# A minibinder against Dehalobacter QueG

The target was epoxyqueuosine reductase QueG from Dehalobacter.

Target sequence: MYNYIKDRKYFQRNAAIALGNLGESSAIPDLGIAMDDPEELVRSYAAWALGKIGGNAAKRILEKNHQKQTSEAVQKEIDSALEKMK

Starting binder sequence: SEAARRILAYLESGAGRAALSKEQIELIEEVYRENPGLSFSELVAKAEELWKERYRELEELRREALQ

Predicted complex (target, then binder):
Amino acid sequence: MYNYIKDRKYFQRNAAIALGNLGESSAIPDLGIAMDDPEELVRSYAAWALGKIGGNAAKRILEKNHQKQTSEAVQKEIDSALEKMK
Amino acid sequence: SEAARRILAYLESGAGRAALSKEQIELIEEVYRENPGLSFSELVAKAEELWKERYRELEELRREALQ
């Protein structure tokens, strides 16, 4: 039941949420690296965080990753993040 | 004990899980504010380390509830 709070992917998810909440542009390069994570949950929340932080660097990372994502859920999150940045 | 069982049942509920996630998110936010140079992997590892003490308490409650 509480595996979700000790499973590393949920920690990674919550770290992405934390970085998005903080809004620090210093996190953008590492969120870009998180867009390559094998867990689609992590990639989705990294995309959400990039959209929340905003800015040209975040936008470029999202656009680059939109073309290479095989996960429909991650692509939808990238689309949502890019739309929010318009 | 009954108290431990009630606490564990709450922590496994939807409201309890949301509260634990919020606490974890707040811990991670504090870690990054104090260490803004950490990479994503370093941030996760540091936060996991700090969270383990709280999680040890949860495991104690779980063990007690299963007696």
């Amino acid at each position: 039941m509480y595996n979700y709070i000790k499973d590393r992917k949920y920690f990674q998810r919550n770290a992405a949420i934390a970085l998005g909440n903080l809004g620090e542009s210093s996190a953008i390069p590492d969120l870009g690296i998180a867009m390559d994570d094998p867990e689609e949950l992590v990639r989705s929340y990294a995309a959400w965080a990039l959209g929340k932080i905003g800015g040209n660097a975040a936008k470029r990372i999202l656009e680059k990753n939109h073309q290479k994502q095989t996960s429909e859920a991650v692509q939808k999150e990238i689309d949502s993040a890019l739309e929010k940045m318009k | 004990s009954e108290a431990a069982r009630r606490i564990l049942a709450y922590l496994e509920s939807g409201a309890g899980r949301a509260a634990l996630s919020k606490e974890q998110i707040e811990l991670i936010e504090e870690v990054y504010r104090e260490n803004p140079g950490l990479s994503f992997s370093e941030l996760v590892a540091k936060a996991e380390e700090l969270w383990k003490e709280r999680y040890r308490e949860l495991e104690e409650l779980r063990r007690e509830a299963l007696q």

Every structure and binding outcome described here was predicted by computation, and none was measured.

## Along helices 2 and 3 and the adjoining loops

Trial 1 made two changes to the starting binder, S21E in helix 2 and R62I in helix 3. S21 had only grazed target Y4, R13 and N14, while R62 had rested against target Y2. Together, the changes raised predicted affinity, and both entered the baseline, the best design so far. E21 formed a salt bridge with target R13, I62 had no lasting contact, and binder F40 gained contact with target D30. Because the changes came together, the gain could not be assigned to either, however attractive the salt bridge looked.

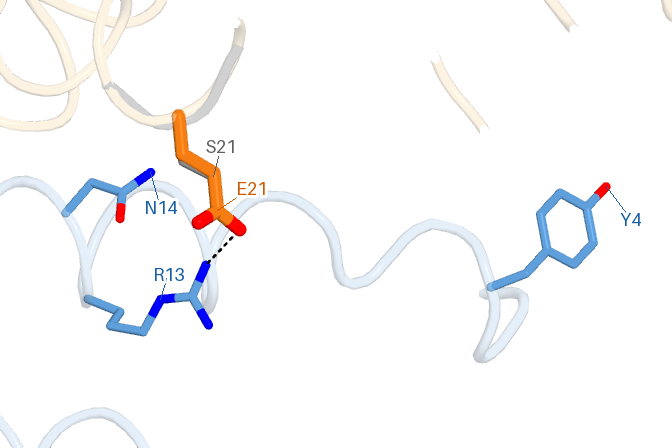
Binder S21E near target Y4, R13 and N14, with the old side chain in gray, the new one in orange and target residues in blue. Only one of the repeated predictions is pictured each time, with dashes for its possible hydrogen bonds; the text counts only contacts that most of the models share.

Trial 2 combined I25K and Y32H in binder helix 2. I25 had lain against target N14, I17 and A18. Y32 had contacted target L19, L22 and E24 and hydrogen-bonded to S26 and the backbone of A27. With these changes applied, predicted binding fell sharply, and the baseline stayed. The variant could not be placed on the target with confidence. A charge at position 25 and a smaller, more polar ring at 32 probably suited this largely nonpolar surface poorly, though their effects were not separated.

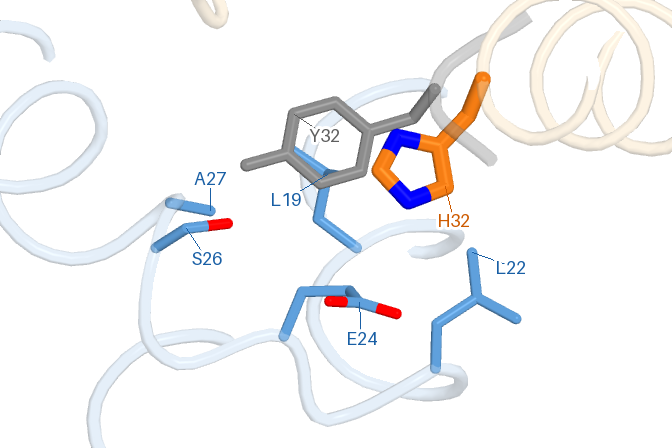
Binder Y32H with target L19, L22, E24, S26 and A27.

Trial 3 tested S13N in the loop after binder helix 1, where serine had made no persistent contact with the target. The variant showed reduced predicted binding and was dropped. N13 also stayed clear of the target, but binder R17 came near the similarly charged target R13. Asparagine may have altered the loop's preferred shape, an indirect effect that the contacts could not establish.

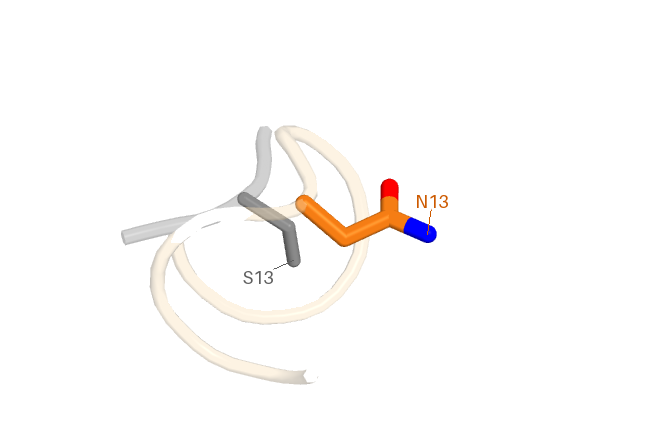
Binder S13N, with no target residue close enough to draw.

Trial 4 paired E29V in binder helix 2 with L38N in the following loop. E29 had touched target A18 and L22 and hydrogen-bonded to target N21, while L38 had just brushed target D30. The baseline remained the better predicted binder. V29 still met A18 and L22 but lacked the hydrogen bond, and N38 remained at the fringe of D30. Binder I28 and R33 lost contact with target F11 and L22, respectively, while binder L11 reached target Y2 and binder E21 and W51 reached target I5. Valine's inability to bond with N21 was a plausible cost, but L38N could also have contributed.

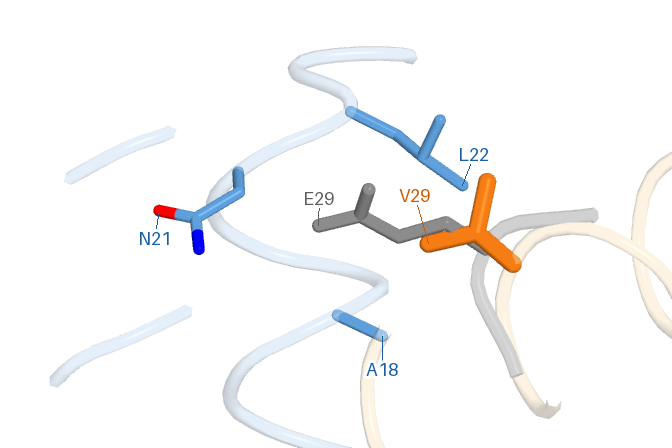
Binder E29V with target A18, N21 and L22.

Trial 5 introduced P36V in that same binder loop and L43R in helix 3. P36 had skimmed target S26, and L43 had sat against target L19. The pair lowered predicted affinity greatly and was discarded. V36 had no stable contact, and R43 formed a salt bridge with target D30. Binder V44 gained target F11, but binder F40 came away from target Q12, A15 and A16. The salt bridge seemed a poor trade for the disturbed nonpolar packing, although removing proline might also have loosened the loop.

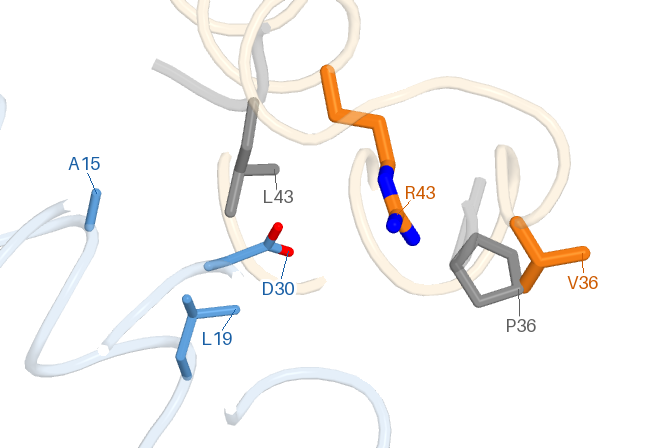
Binder L43R and P36V with target A15, L19 and D30.

## The target's N-terminal loop and neighboring helix

Trial 6 made the change L11V in binder helix 1, where leucine had held no steady contact with the target. With valine in place, predicted binding went up, and L11V joined the baseline. V11 nestled against target Y2 and made a backbone hydrogen bond to target Y4. Binder W51 gained contact with target I5, while binder I28 lost target F11. Since the new bond came from the backbone, the shorter side chain probably helped by letting the target's loop settle closer.

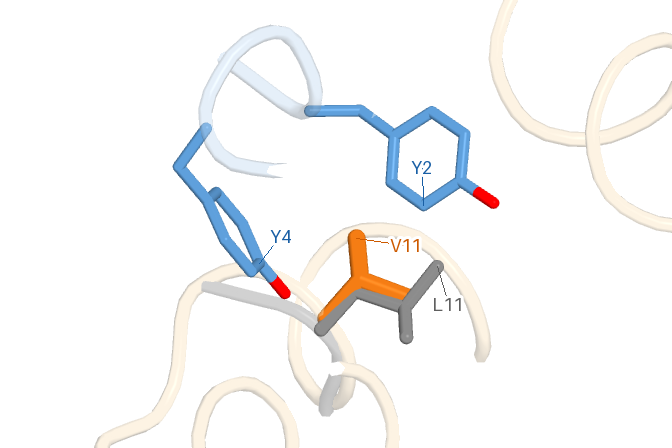
Binder L11V with target Y2 and Y4.

Trial 7 tested A47K in binder helix 3, where alanine's methyl group had touched target F11. The variant showed much weaker predicted binding and was not kept. K47 still contacted F11, but the binder shifted on the target, separating binder R33, F40 and V44 from target L22, A34 and R8, respectively. A long, charged side chain probably could not fit beside the aromatic ring without displacing the surrounding interface.

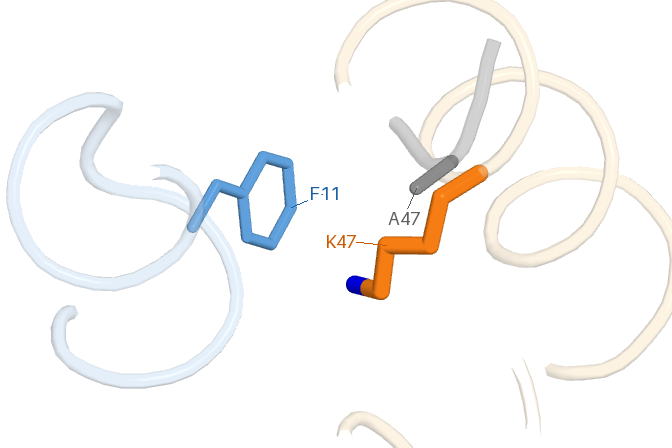
Binder A47K with target F11.

Trial 8 reversed a charge in binder helix 2 with E21K. E21 had been touching target Y4 and I5 and forming a salt bridge with target R13. The variant outperformed the baseline in predicted binding, so K21 was carried forward. The lysine lay near the positive charge of R13, and binder V44 lost contact with target R8. These contacts did not explain the gain. The result did suggest that the salt bridge had been dispensable, perhaps because attraction between charges can be offset by the cost of taking them out of water.

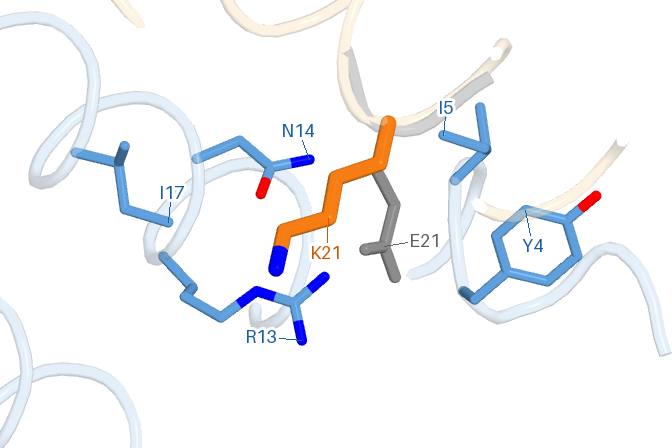
Binder E21K with target Y4, I5, R13, N14 and I17.

## The periphery and the end of helix 3

Trial 9 combined the binder loop change S13N with K22E in helix 2. Neither original residue had consistently touched the target. The two changes cut predicted affinity steeply and were rejected. The new residues made no lasting contact either, yet binder V11 lost its backbone hydrogen bond to target Y4, and binder Q24 and A47 lost their packing against target I5 and F11, respectively. This suggested an indirect effect on the binder's shape or seating, without showing which change caused it.

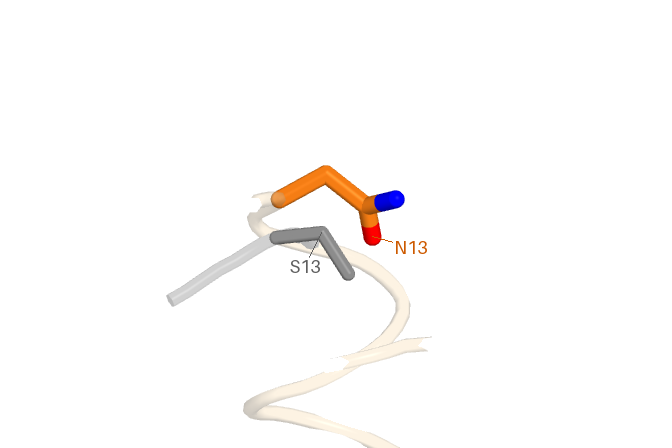
The S13N change of the binder pair, with no target residue near enough to show.

Trial 10 placed A3L near the start of binder helix 1, where alanine had no regular target partner. With this change, predicted binding stayed about level, and the baseline kept alanine. L3 found no partner either, so the extra nonpolar surface presumably had nothing on the target to cover.

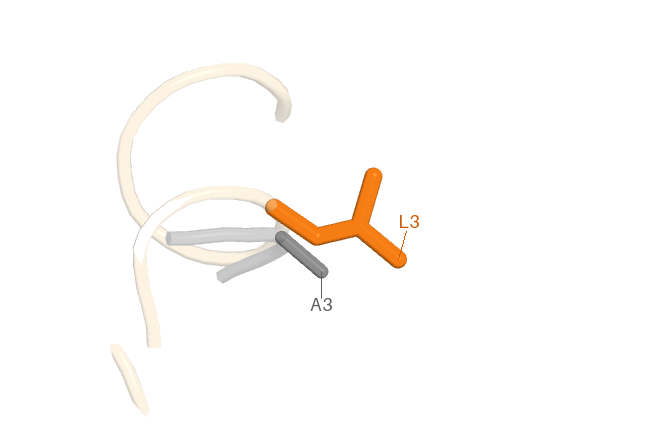
Binder A3L, with no target residue within drawing distance.

Trial 11 restored the starting residue near the end of binder helix 3 with I62R. In the current baseline, I62 had been resting against target Y2. The variant showed greatly reduced predicted binding, so isoleucine stayed. R62 also touched Y2, but binder W51 lost its hydrogen bond to that tyrosine and binder E59 stopped packing against it. Binder Q24 also lost its packing against target I5. This change isolated one half of trial 1 and supported the value of I62, at least in this baseline. The compact, nonpolar side chain probably let its neighbors gather around Y2 more easily than arginine did.

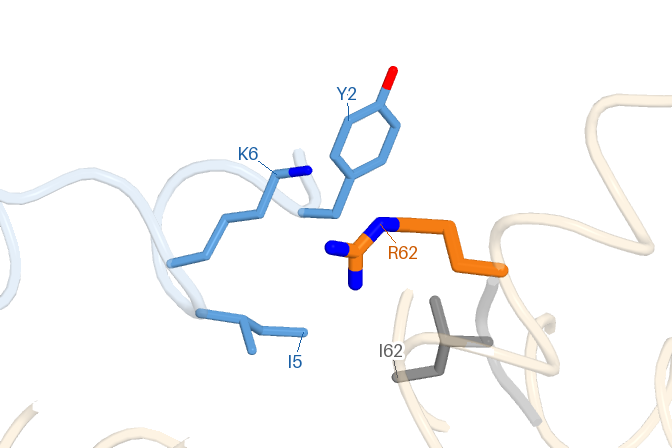
Binder I62R with target Y2, I5 and K6.

## Polar positions in and around the interface

Trial 12 tested Q24K in binder helix 2. Q24 had lain against target I5 and F11 while hydrogen-bonding to the I5 backbone and to target N14. The baseline was by far the better predicted binder and was retained. K24 kept only the contact with F11. Binder W51 lost its hydrogen bond to target Y2 and its contact with I5, and binder E59 lost its packing against Y2. Glutamine's amide can both donate and accept hydrogen bonds, and lysine apparently could not reproduce this link between the target's loop and helix.

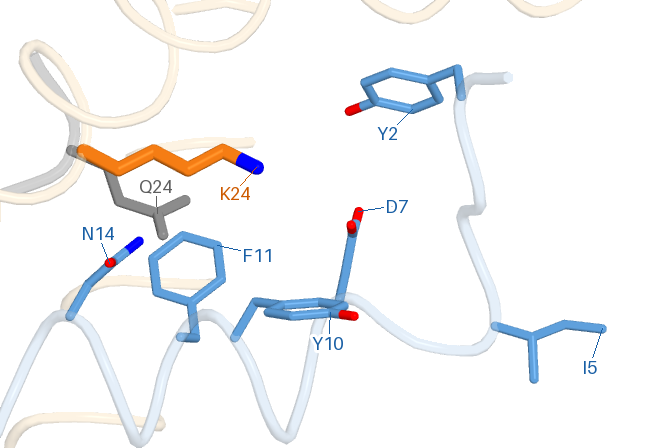
Binder Q24K with target Y2, I5, D7, Y10, F11 and N14.

Trial 13 applied S13N alone to the current baseline, in which the binder's loop serine still had no steady target contact. The change lowered predicted affinity by a wide margin and was set aside. N13 made no stable contact, and the interface contacts offered no explanation. An effect on loop geometry remained possible. S13N alone was evidently enough to produce a large loss like that in trial 9.

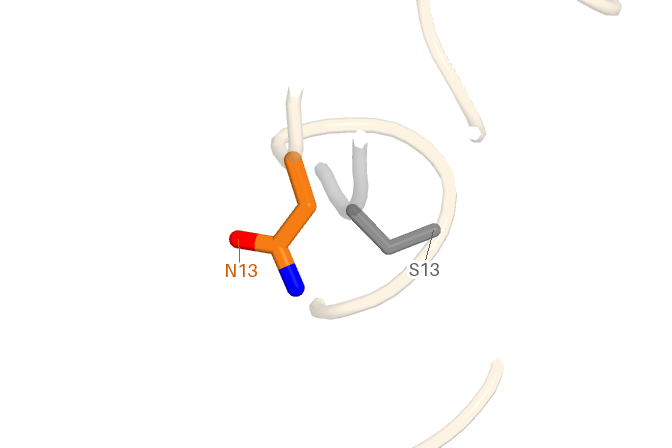
Binder S13N on its own, with no target residue close enough to appear.

Trial 14 made the change Q24E, replacing the binder glutamine that touched target I5 and F11 and hydrogen-bonded to N14 and the I5 backbone. With glutamate there, predicted binding dropped sharply, and Q24 stayed. E24 kept the F11 contact and the bond to N14 but no longer engaged I5. Target Y4 also lost its hydrogen bond with the binder's V11 backbone and its contacts with binder R17 and L20. Glutamate has nearly the shape of glutamine, but its charged side chain cannot donate a hydrogen bond. Together with Q24K, this pointed to the neutral amide as a likely anchor for the target's loop.

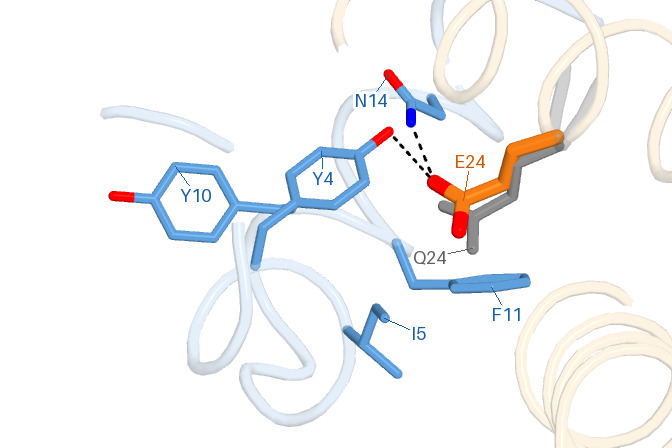
Binder Q24E with target Y4, I5, Y10, F11 and N14.

Trial 15 tested E48Q in binder helix 3. E48 had formed a salt bridge with target R8 and leaned on target F11. The variant showed roughly unchanged predicted binding, and the baseline kept E48. Q48 hydrogen-bonded to R8 and still touched F11, suggesting that a polar side chain of this length was sufficient without the charge.

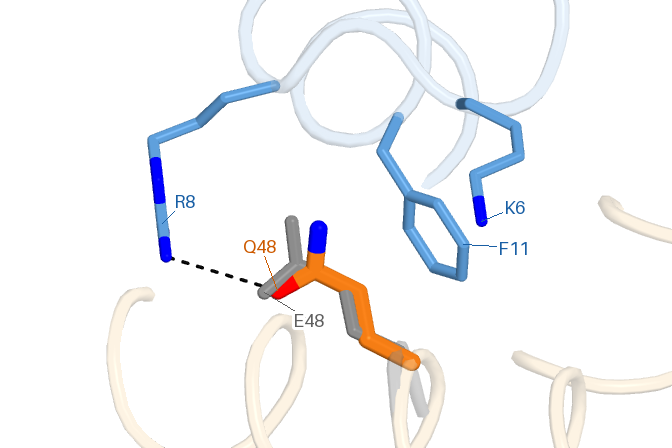
Binder E48Q with target K6, R8 and F11.

Trial 16 combined K21E and K22E in binder helix 2. K21 had sat near target R13, and K22 had lacked a lasting target contact. The baseline came out ahead in predicted binding, and both lysines stayed. E21 regained the salt bridge with R13 and touched target Y4, E22 found no partner, and binder E12 lost contact with target M1. The result agreed with the preference for lysine in trial 8, although the share due to K22E was unresolved.

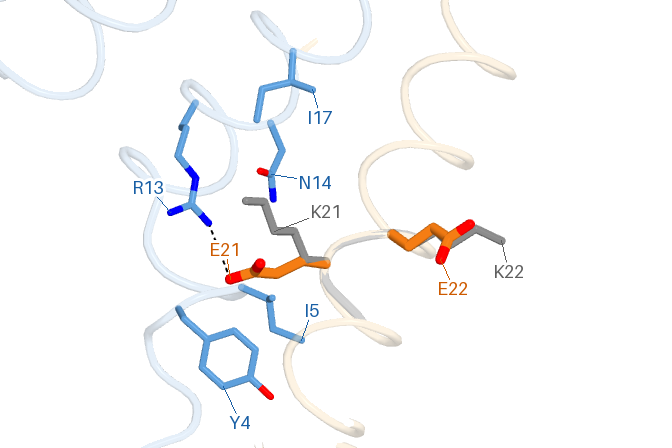
Binder K21E and K22E with target Y4, I5, R13, N14 and I17.

## The whole interface

The best design overall was the one from trial 8, which differed from the start by L11V, S21K and R62I. It was predicted to bind far better than the starting design, and its interface was modelled with confidence.

Final binder sequence: SEAARRILAYVESGAGRAALKKEQIELIEEVYRENPGLSFSELVAKAEELWKERYRELEELIREALQ

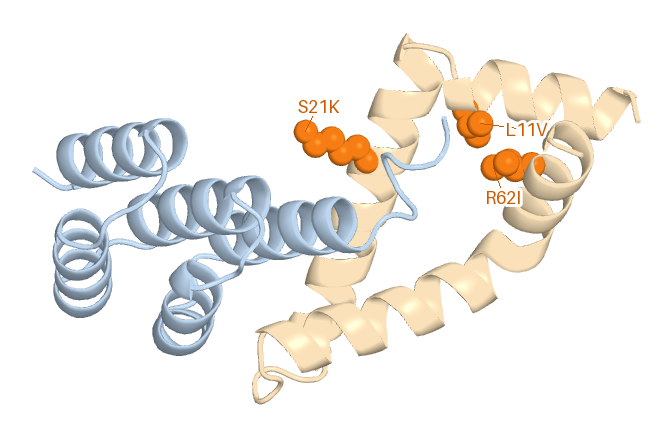
The whole final complex, with the target in pale blue, the binder in pale orange and the side chains that differ from the start as orange spheres.

The predictions favored a largely nonpolar binder face against the target's helices. Binder I25 and I28 covered the area around target N14 and A18. Binder Y32 lay against target L19 and L22 and hydrogen-bonded to S26, while binder F40 and L43 also met L19. Beside target F11, the binder did better with small A47 than with lysine, and either glutamate or glutamine at binder position 48 served target R8. Binder E29 supplied a hydrogen bond to target N21. Support for keeping I25, E29, Y32 and L43 came only from paired changes, and I28 and F40 were never varied.

At the target's N-terminal loop, the predictions favored compact, branched, nonpolar side chains at binder positions 11 and 62, flanking target Y2 along with binder W51 and E59. They also favored the neutral amide of binder Q24, which linked the target's I5 backbone to N14. For reasons the contacts left unclear, serine was preferred to asparagine at binder position 13, and lysine to glutamate at 21.

The predictions argued against a charge at binder position 24, long charged side chains at 47 and 62, and, less certainly, charges at 25 and 43. A new salt bridge alone was a poor guide to predicted affinity. The favored designs preserved the close nonpolar fit and the hydrogen bonds that held the target's loop.